Minibinder edits against an aromatic-ring-hydroxylating dioxygenase beta subunit

The site mixes nonpolar side chains with charged ones and with exposed backbone, spread over strands, a helix and several loops. The chemical problem is to cover such a surface while compensating each polar group for the water it loses. The target is the beta subunit of an aromatic-ring-hydroxylating dioxygenase from Alphaproteobacteria, and the binder is a 65-residue minibinder. Every structure and outcome here is computed rather than measured.

Target sequence: MTKNNRSGDNQSAFGELLFVREVEQFLFYEVGLLDDRRFEDWTDLFTEDGYYWAPAEINQPDPASGVSLFFDDVPMMRIRFARLRHPRVHSQIPPSRTSHSISNVTAKRSGTGDRVEVEARFQMLDYRPGHDQRAFGGKYEYVLSRGDGGRFRIASKKAVIINCDDVHLPVAVPF

Starting binder sequence: NYYYDEFSSEDDPIKQILYILMKYYQYMYAKYWFKSKDNGKDPKYEAKKKYYYDLYAIAFNLLYQ

The predicted pose of the binder on its target:
């Protein structure tokens, strides 16, 4: 007996489960690159005009409306990470160790084609040997695109930490 | 500890000024990044974007060397 409407419903339901799981796996991979200090691979996840933004105010509407903790496009990411790897950069000797955790992932397809809007919550531990361990937490907002070959790319990543408007000591690894 | 002092700007007014300048240049870079994108990468906005990019990089290097 060949499948019909019931089979189509099951394939659609599995398709939606696989979609959400695929997004989750990408987010886990994305922050895993940071934790593994694979910064060049992390940068390569962004689209050509992609950017990473961590605002310094909870309700900051865009990077151009105020100061940010981070605002890096791809060229700026490459400069930042080249500096972190330089053997004479004393602020990363010994290097920072991080652990990112992601939860509460939601994803929806944009009506404009291949875009996916993602929200998540995250926690990050940041430890530099000889210093107190720091903990950060907050919200991620992504716009992802699906390029040729079906791979996700990051058009934008926004990371809002709950204390973003506090005075922070420098943070070497992105949220 | 030299690394510790370089990361802390609270007790060094020169580092506090550099931090403020670095953040101002980042803000101006973002401003012209969007102006350029919204105006077809007009060369005058690209030039402003590069100007503040270079200032940010200088301030960053001075603060974290």
């Amino acid at each position: 007996m060949t499948k019909n409407n019931r089979s189509g419903d099951n394939q659609s339901a599995f398709g939606e489960l696989l979609f959400v799981r695929e997004v989750e796996q990408f987010l886990f991979y994305e922050v895993g690159l940071l934790d593994d200090r694979r910064f060049e691979d992390w940068t390569d996840l962004f689209t050509e005009d992609g950017y990473y933004w961590a605002p310094a105010e909870i309700n900051q509407p865009d990077p151009a409306s105020g100061v940010s903790l981070f605002f890096d496009d791809v060229p700026m990411m490459r400069i930042r990470f080249a500096r972190l790897r330089h053997p004479r950069v004393h602020s990363q000797i010994p290097p920072s160790r991080t652990s990112h955790s992601i939860s509460n992932v939601t994803a929806k397809r944009s009506g404009t084609g291949d875009r996916v809007e993602v929200e998540a919550r995250f926690q990050m531990l940041d430890y530099r040997p000889g210093h107190d361990q720091r903990a950060f937490g907050g919200k991620y907002e992504y716009v992802l695109s699906r390029g040729d070959g079906g791979r996700f790319r990051i058009a934008s990543k926004k990371a809002v930490i709950i204390n973003c408007d506090d005075v922070h000591l420098p943070v070497a690894v992105p949220f | 500890n030299y690394y510790y002092d370089e990361f802390s700007s609270e007790d060094d007014p020169i580092k506090q000024i550099l931090y403020i300048l670095m953040k101002y240049y980042q803000y101006m870079y973002a401003k012209y990044w969007f102006k350029s994108k919204d105006n077809g990468k007009d060369p005058k906005y690209e030039a402003k974007k590069k100007y503040y990019y270079d200032l940010y990089a200088i301030a960053f290097n001075l603060l974290y060397q």

At the start, binder helix 2 lies across the target's Phe71 and the loop from Pro63 to Ser68, while binder helix 3 meets the target helix bearing Met76, Ile79 and Arg80. Each mutant is made from, and ranked against, the best binder so far, called the parent.

1. Changing tyrosine 56 to phenylalanine gives a mutant that ranks far higher. In helix 3, Tyr56 rests on target Met76 and hydrogen-bonds to Arg80. Phe56 gives up that bond, keeps Met76 and adds Ile79, while the pose shifts and binder Tyr27 reaches target Val67. The likely reading is that this nonpolar patch suits a hydroxyl poorly, even one with a partner. This mutant becomes the parent.

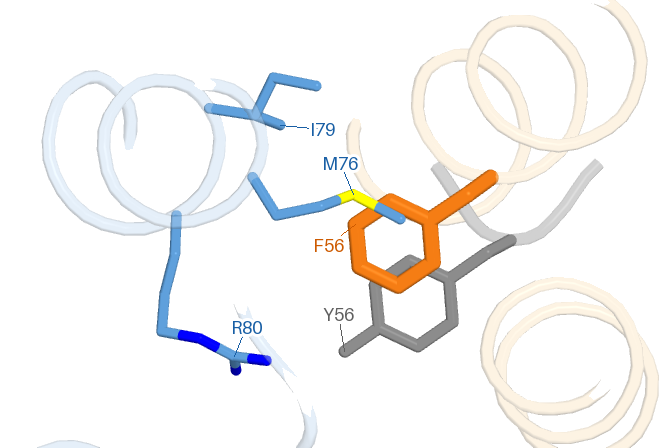
Tyrosine 56 to phenylalanine beside target Met76, Ile79 and Arg80, with the old side chain gray, the new one orange and target residues blue. Each close-up shows one of several predicted models, with close polar atoms joined by dashes; only those that persist from model to model count as bonds in the text.

2. With glutamine 26 changed to threonine, the rank is about the same. Either side chain, projecting from helix 2, touches target Phe71. As the binder moves, its Tyr19 finds target Pro170 and its Lys23 loses hydrogen bonds to the backbone of target Ser68 and Leu69. These changes may offset each other or may matter little. The parent stays.

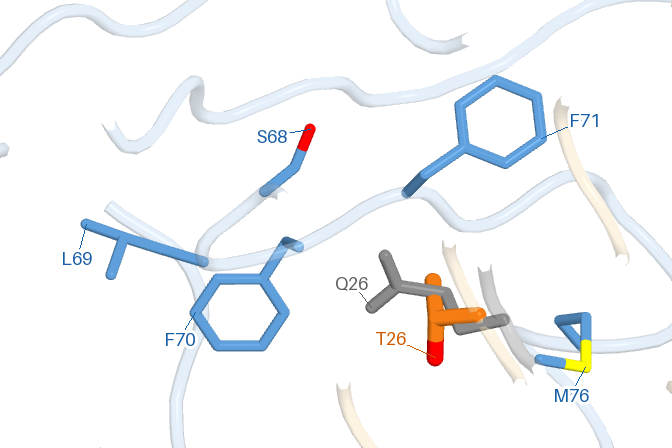
Glutamine 26 to threonine near target Ser68 through Phe71 and Met76.

3. Tyrosine 3 to leucine, tyrosine 29 to proline and alanine 30 to asparagine together rank far lower. The mutant cannot be placed reliably on the target, so its contacts are unknown. In the parent, Tyr3 touches target Ala172, Tyr29 lies against target Phe71, Asp73 and Met76, and Ala30 fits against target Pro63 and Phe71. Proline could disrupt helix 2 and asparagine could crowd a tight spot, but no edit is isolated and none is kept.

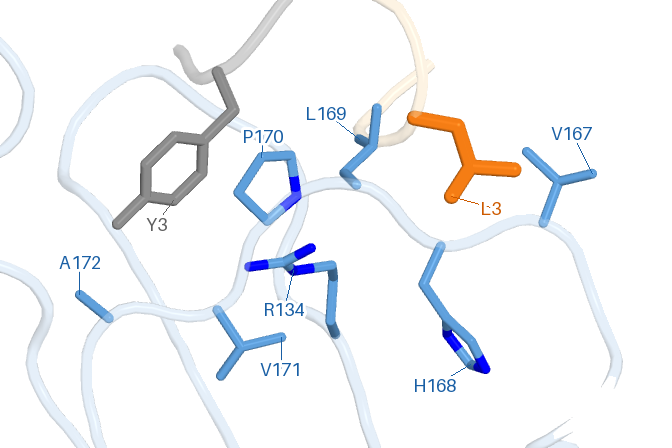
Tyrosine 3 to leucine, with the mutant laid onto the parent's pose, near target Arg134 and Val167 through Ala172.

4. Phenylalanine 56 to valine leaves the rank essentially unchanged. Val56 keeps target Met76 but not Ile79. In the shifted pose, binder Tyr64 gains target Val89 and binder Gln26 leaves target Phe71. Since a small nonpolar residue does about as well, the first gain probably owes more to removing the hydroxyl than to reaching Ile79. Phe56 remains.

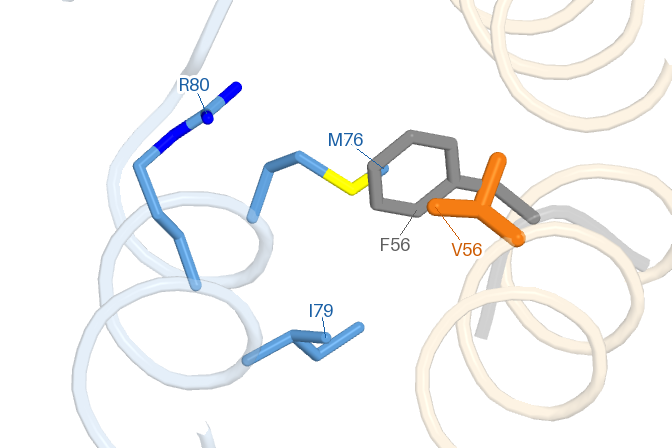
Phenylalanine 56 to valine beside target Met76, Ile79 and Arg80.

5. A mutant combining asparagine 1 to glutamate, glutamate 6 to aspartate and tyrosine 27 to arginine ranks lower and is dropped. The binder's N-terminus relocates as the pose shifts: position 1 moves from grazing target His131 to touching Leu84, and position 6 trades a hydrogen bond to the backbone of target Ser91 for one to that of His168. In helix 2, Arg27 keeps target Ala64 and Gly66, but it and binder Lys23 lose Val67. Uncovering that valine may be the cost, though the edits cannot be separated.

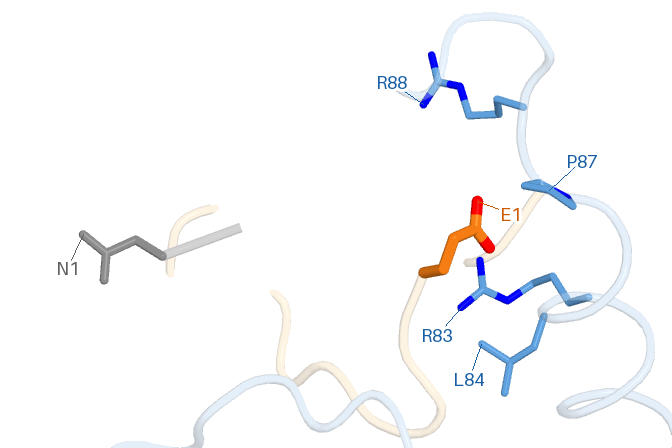
Asparagine 1 to glutamate, with the parent laid onto the new pose, near target Arg83, Leu84, Pro87 and Arg88.

6. Tyrosine 53 to phenylalanine ranks higher. This helix 3 ring sits against target Pro75, Met76 and Ile79 before and after, so the contacts alone do not explain the gain. Plausibly, as at position 56, a ring without a hydroxyl is easier to bury among nonpolar groups. The edit is carried forward.

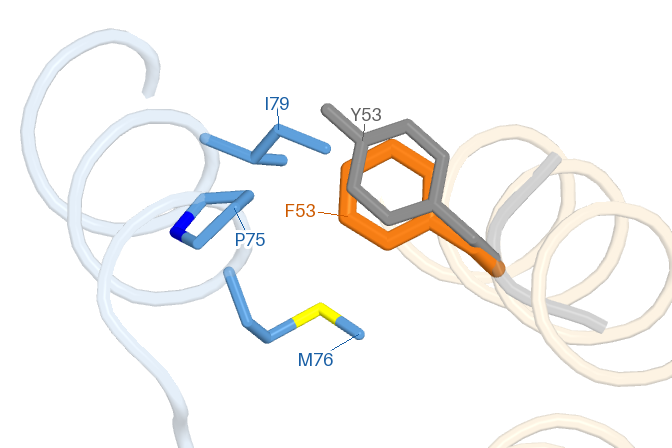
Tyrosine 53 to phenylalanine against target Pro75, Met76 and Ile79.

7. The rank holds about level for glutamate 6 to glutamine. Neither version of this loop residue makes lasting contact with the target, so its charge presumably has little to act on. The parent is retained.

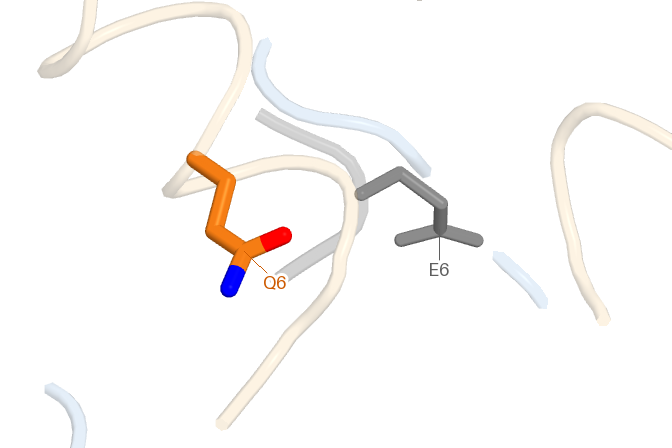
Glutamate 6 to glutamine, with the parent laid onto the new pose and no target residue near enough to draw.

8. Tyrosine 2 to aspartate, tyrosine 4 to aspartate and glutamine 26 to glutamate rank roughly even with the parent, which stays. The loop tyrosines have little to lose, only a faint contact between Tyr2 and target Ile93. Glu26 stays on target Phe71, hydrogen-bonds to its backbone and forms a salt bridge with target Arg80, but also approaches target Asp72. Repulsion between the acids may cancel the new attractions.

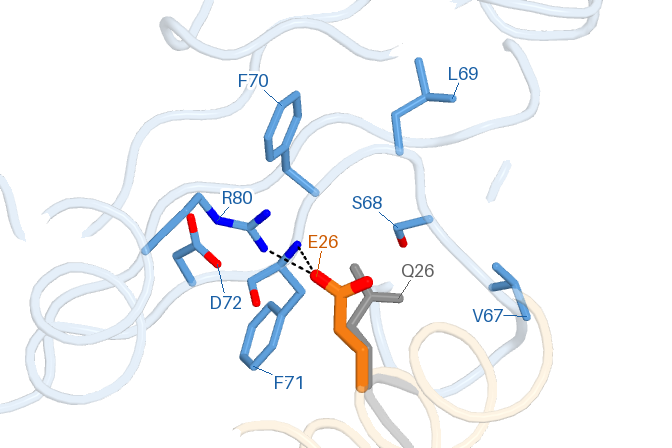
Glutamine 26 to glutamate among target Val67 through Asp72 and Arg80.

9. With tyrosine 2 to leucine, lysine 23 to methionine and tyrosine 29 to arginine, the mutant ranks lower. Position 2 remains marginal. Met23 still touches target Val67 but cannot donate lysine's hydrogen bonds to the target backbone. Arg29 keeps target Phe71 and Met76, bonds to the Phe71 backbone and pairs with Asp73, while binder Tyr27 slips off target Val67. The new salt bridge apparently fails to repay the combined changes, and none is kept.

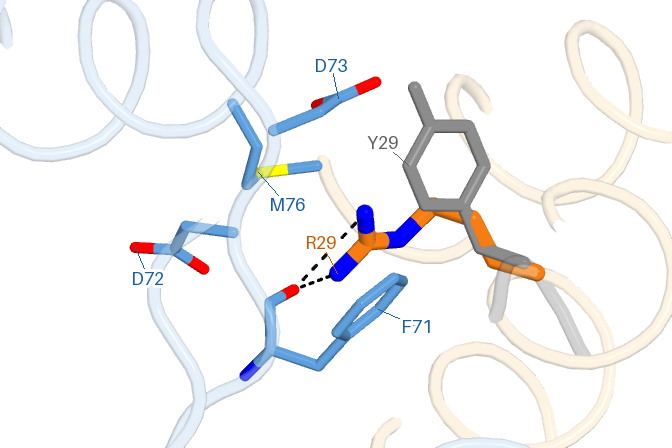
Tyrosine 29 to arginine beside target Phe71, Asp72, Asp73 and Met76.

10. Tyrosine 29 to phenylalanine makes no appreciable difference to the rank. The ring still covers target Phe71, Asp73 and Met76, without the hydrogen bond to Asp73. The pose shifts, and binder Phe7, Gln26 and Tyr27 release target Pro170, Phe71 and Val67, respectively. The hydroxyl seems dispensable here, yet removing it brings no benefit, so Tyr29 stays.

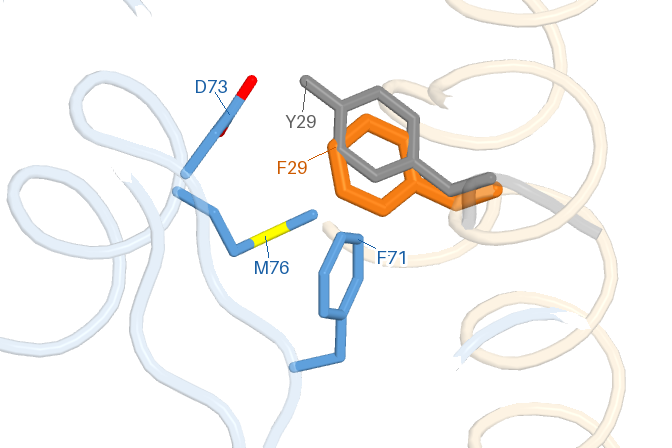
Tyrosine 29 to phenylalanine against target Phe71, Asp73 and Met76.

11. Lysine 50 to glutamine ranks about level with the parent. Although it lies in helix 3, this position has no persistent target partner with either side chain, which probably explains the indifference. The edit is not adopted.

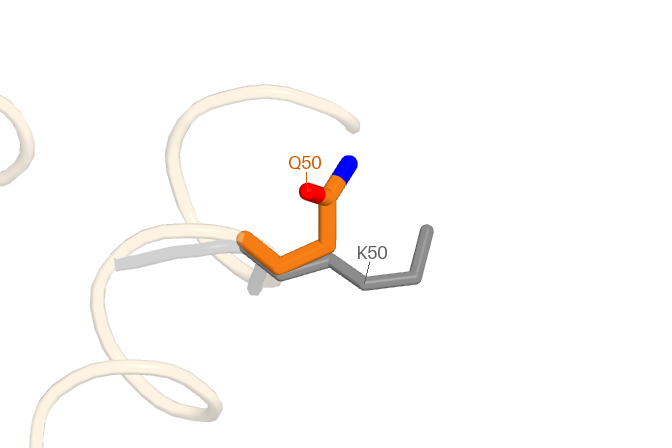
Lysine 50 to glutamine, with no target residue close enough to show.

12. Made alone, tyrosine 2 to aspartate leaves the rank much as it is. A glancing contact with target Ile93 gives way to an equally faint one with Arg128. This agrees with mutant 8 in suggesting that position 2 needs no ring. The parent stands.

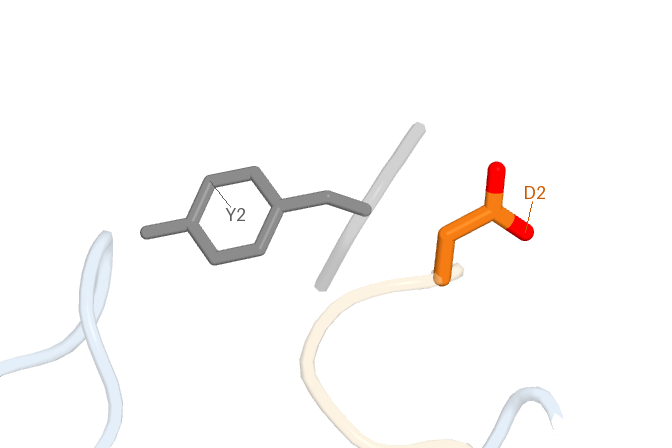
Tyrosine 2 to aspartate, with the parent laid onto the new pose and no target residue within drawing range.

13. The combination of tyrosine 2 to tryptophan, lysine 23 to arginine and phenylalanine 53 to tyrosine ranks lower and is discarded. Trp2 finds no stable partner. Arg23 lies against target Val67 and Leu69, keeping the backbone hydrogen bond to Ser68 but not to Leu69, and the shifted binder loses the contact between its Phe7 and target Pro170. Tyr53 touches the same residues as Phe53, but it reverses the favorable edit of mutant 6 and so is a likely contributor.

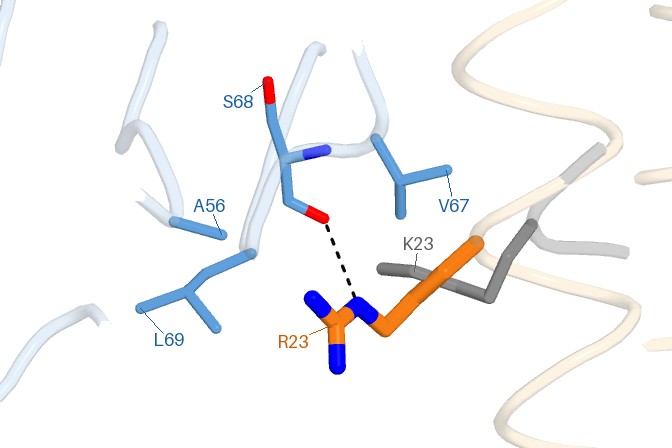
Lysine 23 to arginine near target Ala56, Val67, Ser68 and Leu69.

14. Glutamine 26 to histidine ranks lower. His26 stays against target Phe71 and adds a hydrogen bond to its backbone, but the binder moves. Its Lys23 loses the bond to target Leu69, its Tyr27 leaves target Val67 and its Phe7 leaves target Pro170. Accommodating the rigid ring may cost more than the new bond returns. Gln26 is kept.

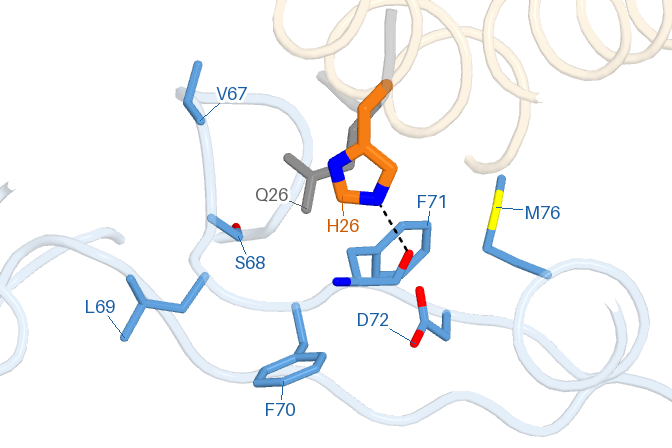
Glutamine 26 to histidine beside target Val67 through Asp72 and Met76.

15. Carrying tyrosine 4 to glutamine, aspartate 5 to serine and tyrosine 29 to lysine, this mutant ranks far lower. The loop edits alter only faint contacts: Gln4 brushes target Val167, Leu169 and Pro170, and Ser5 no longer grazes Arg128. Lys29, however, only skims target Phe71 and abandons Asp73 and Met76, and the shifted pose exchanges other contacts. Loss of the ring at 29 is the likeliest cause, though it is not isolated. The parent is unchanged.

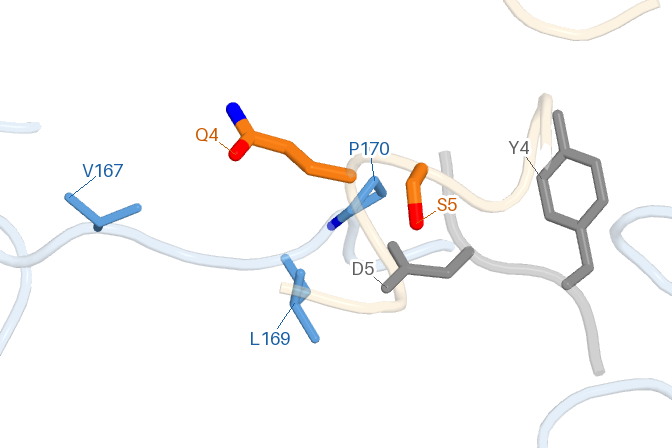
Tyrosine 4 to glutamine and aspartate 5 to serine, with the parent laid onto the new pose, near target Val167, Leu169 and Pro170.

16. For phenylalanine 7 to isoleucine, the rank is about the same. Both side chains reach from helix 1 to target Pro170, suggesting that this contact does not require an aromatic ring. Phe7 stays.

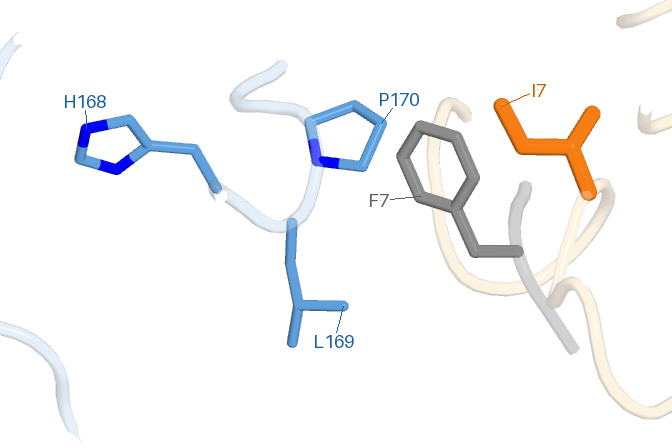
Phenylalanine 7 to isoleucine near target His168, Leu169 and Pro170.

17. Glutamine 26 to asparagine, tyrosine 27 to tryptophan and methionine 28 to glutamine together rank higher. Asn26 keeps target Phe71 and hydrogen-bonds to its backbone. Trp27 still covers target Ala64, Gly66 and Val67 and adds a bond to the Ala64 backbone, while position 28 has no lasting contact either way. Binder Phe7 gains target Arg128, and binder Tyr19 gains target Pro170. An indole, offering both breadth and a hydrogen-bond donor, plausibly suits this loop, but no single edit can take the credit. All three are carried forward.

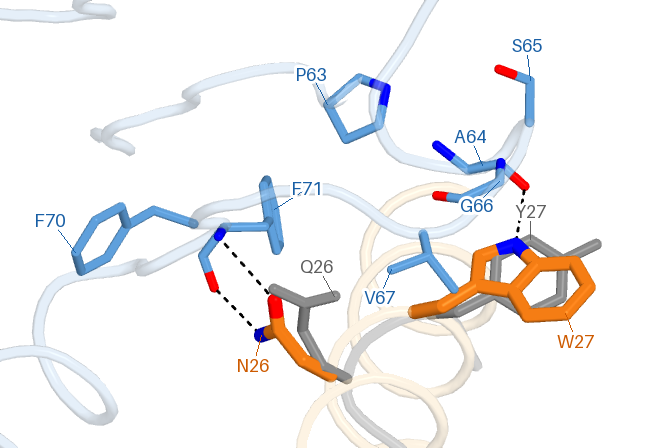
Tyrosine 27 to tryptophan and glutamine 26 to asparagine against target Pro63 through Val67, Phe70 and Phe71.

Mutant 17 is the best design overall. It carries Asn26, Trp27, Gln28, Phe53 and Phe56, ranks far higher than the start and has a confidently predicted interface.

Final binder sequence: NYYYDEFSSEDDPIKQILYILMKYYNWQYAKYWFKSKDNGKDPKYEAKKKYYFDLFAIAFNLLYQ

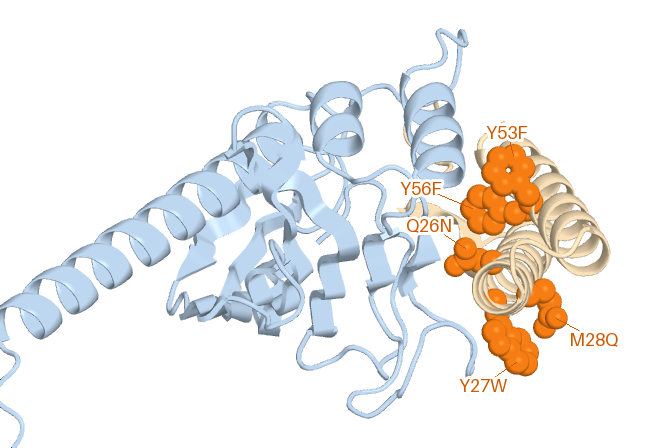
The whole final complex, with the target pale blue, the binder pale orange and side chains that differ from the start as orange spheres.

The predictions most clearly favor hydroxyl-free nonpolar side chains over target Pro75, Met76 and Ile79: phenylalanine at binder position 53, and phenylalanine or valine at 56. In helix 2 they favor an aromatic ring at 29, with or without its hydroxyl. Binder Ala30, Trp33 and Phe34 complete the cover around target Phe71, and binder Phe60 lies on target Arg80 and Arg83, although none of these is tested alone.

Along the target's exposed backbone, the favored binder set is Lys23, Asn26 and Trp27, supported only in combination. A hydrogen bond from position 26 to the Phe71 backbone is not sufficient, since it appears in mutants that rank higher, level and lower. The single edits at binder positions 2, 6, 7 and 50 make little difference. The predictions argue against tyrosine at 53 or 56 and histidine at 26. Less certainly, because the evidence comes from combined edits, they also argue against proline or a positive charge at 29, asparagine at 30, arginine at 27 and replacing Lys23.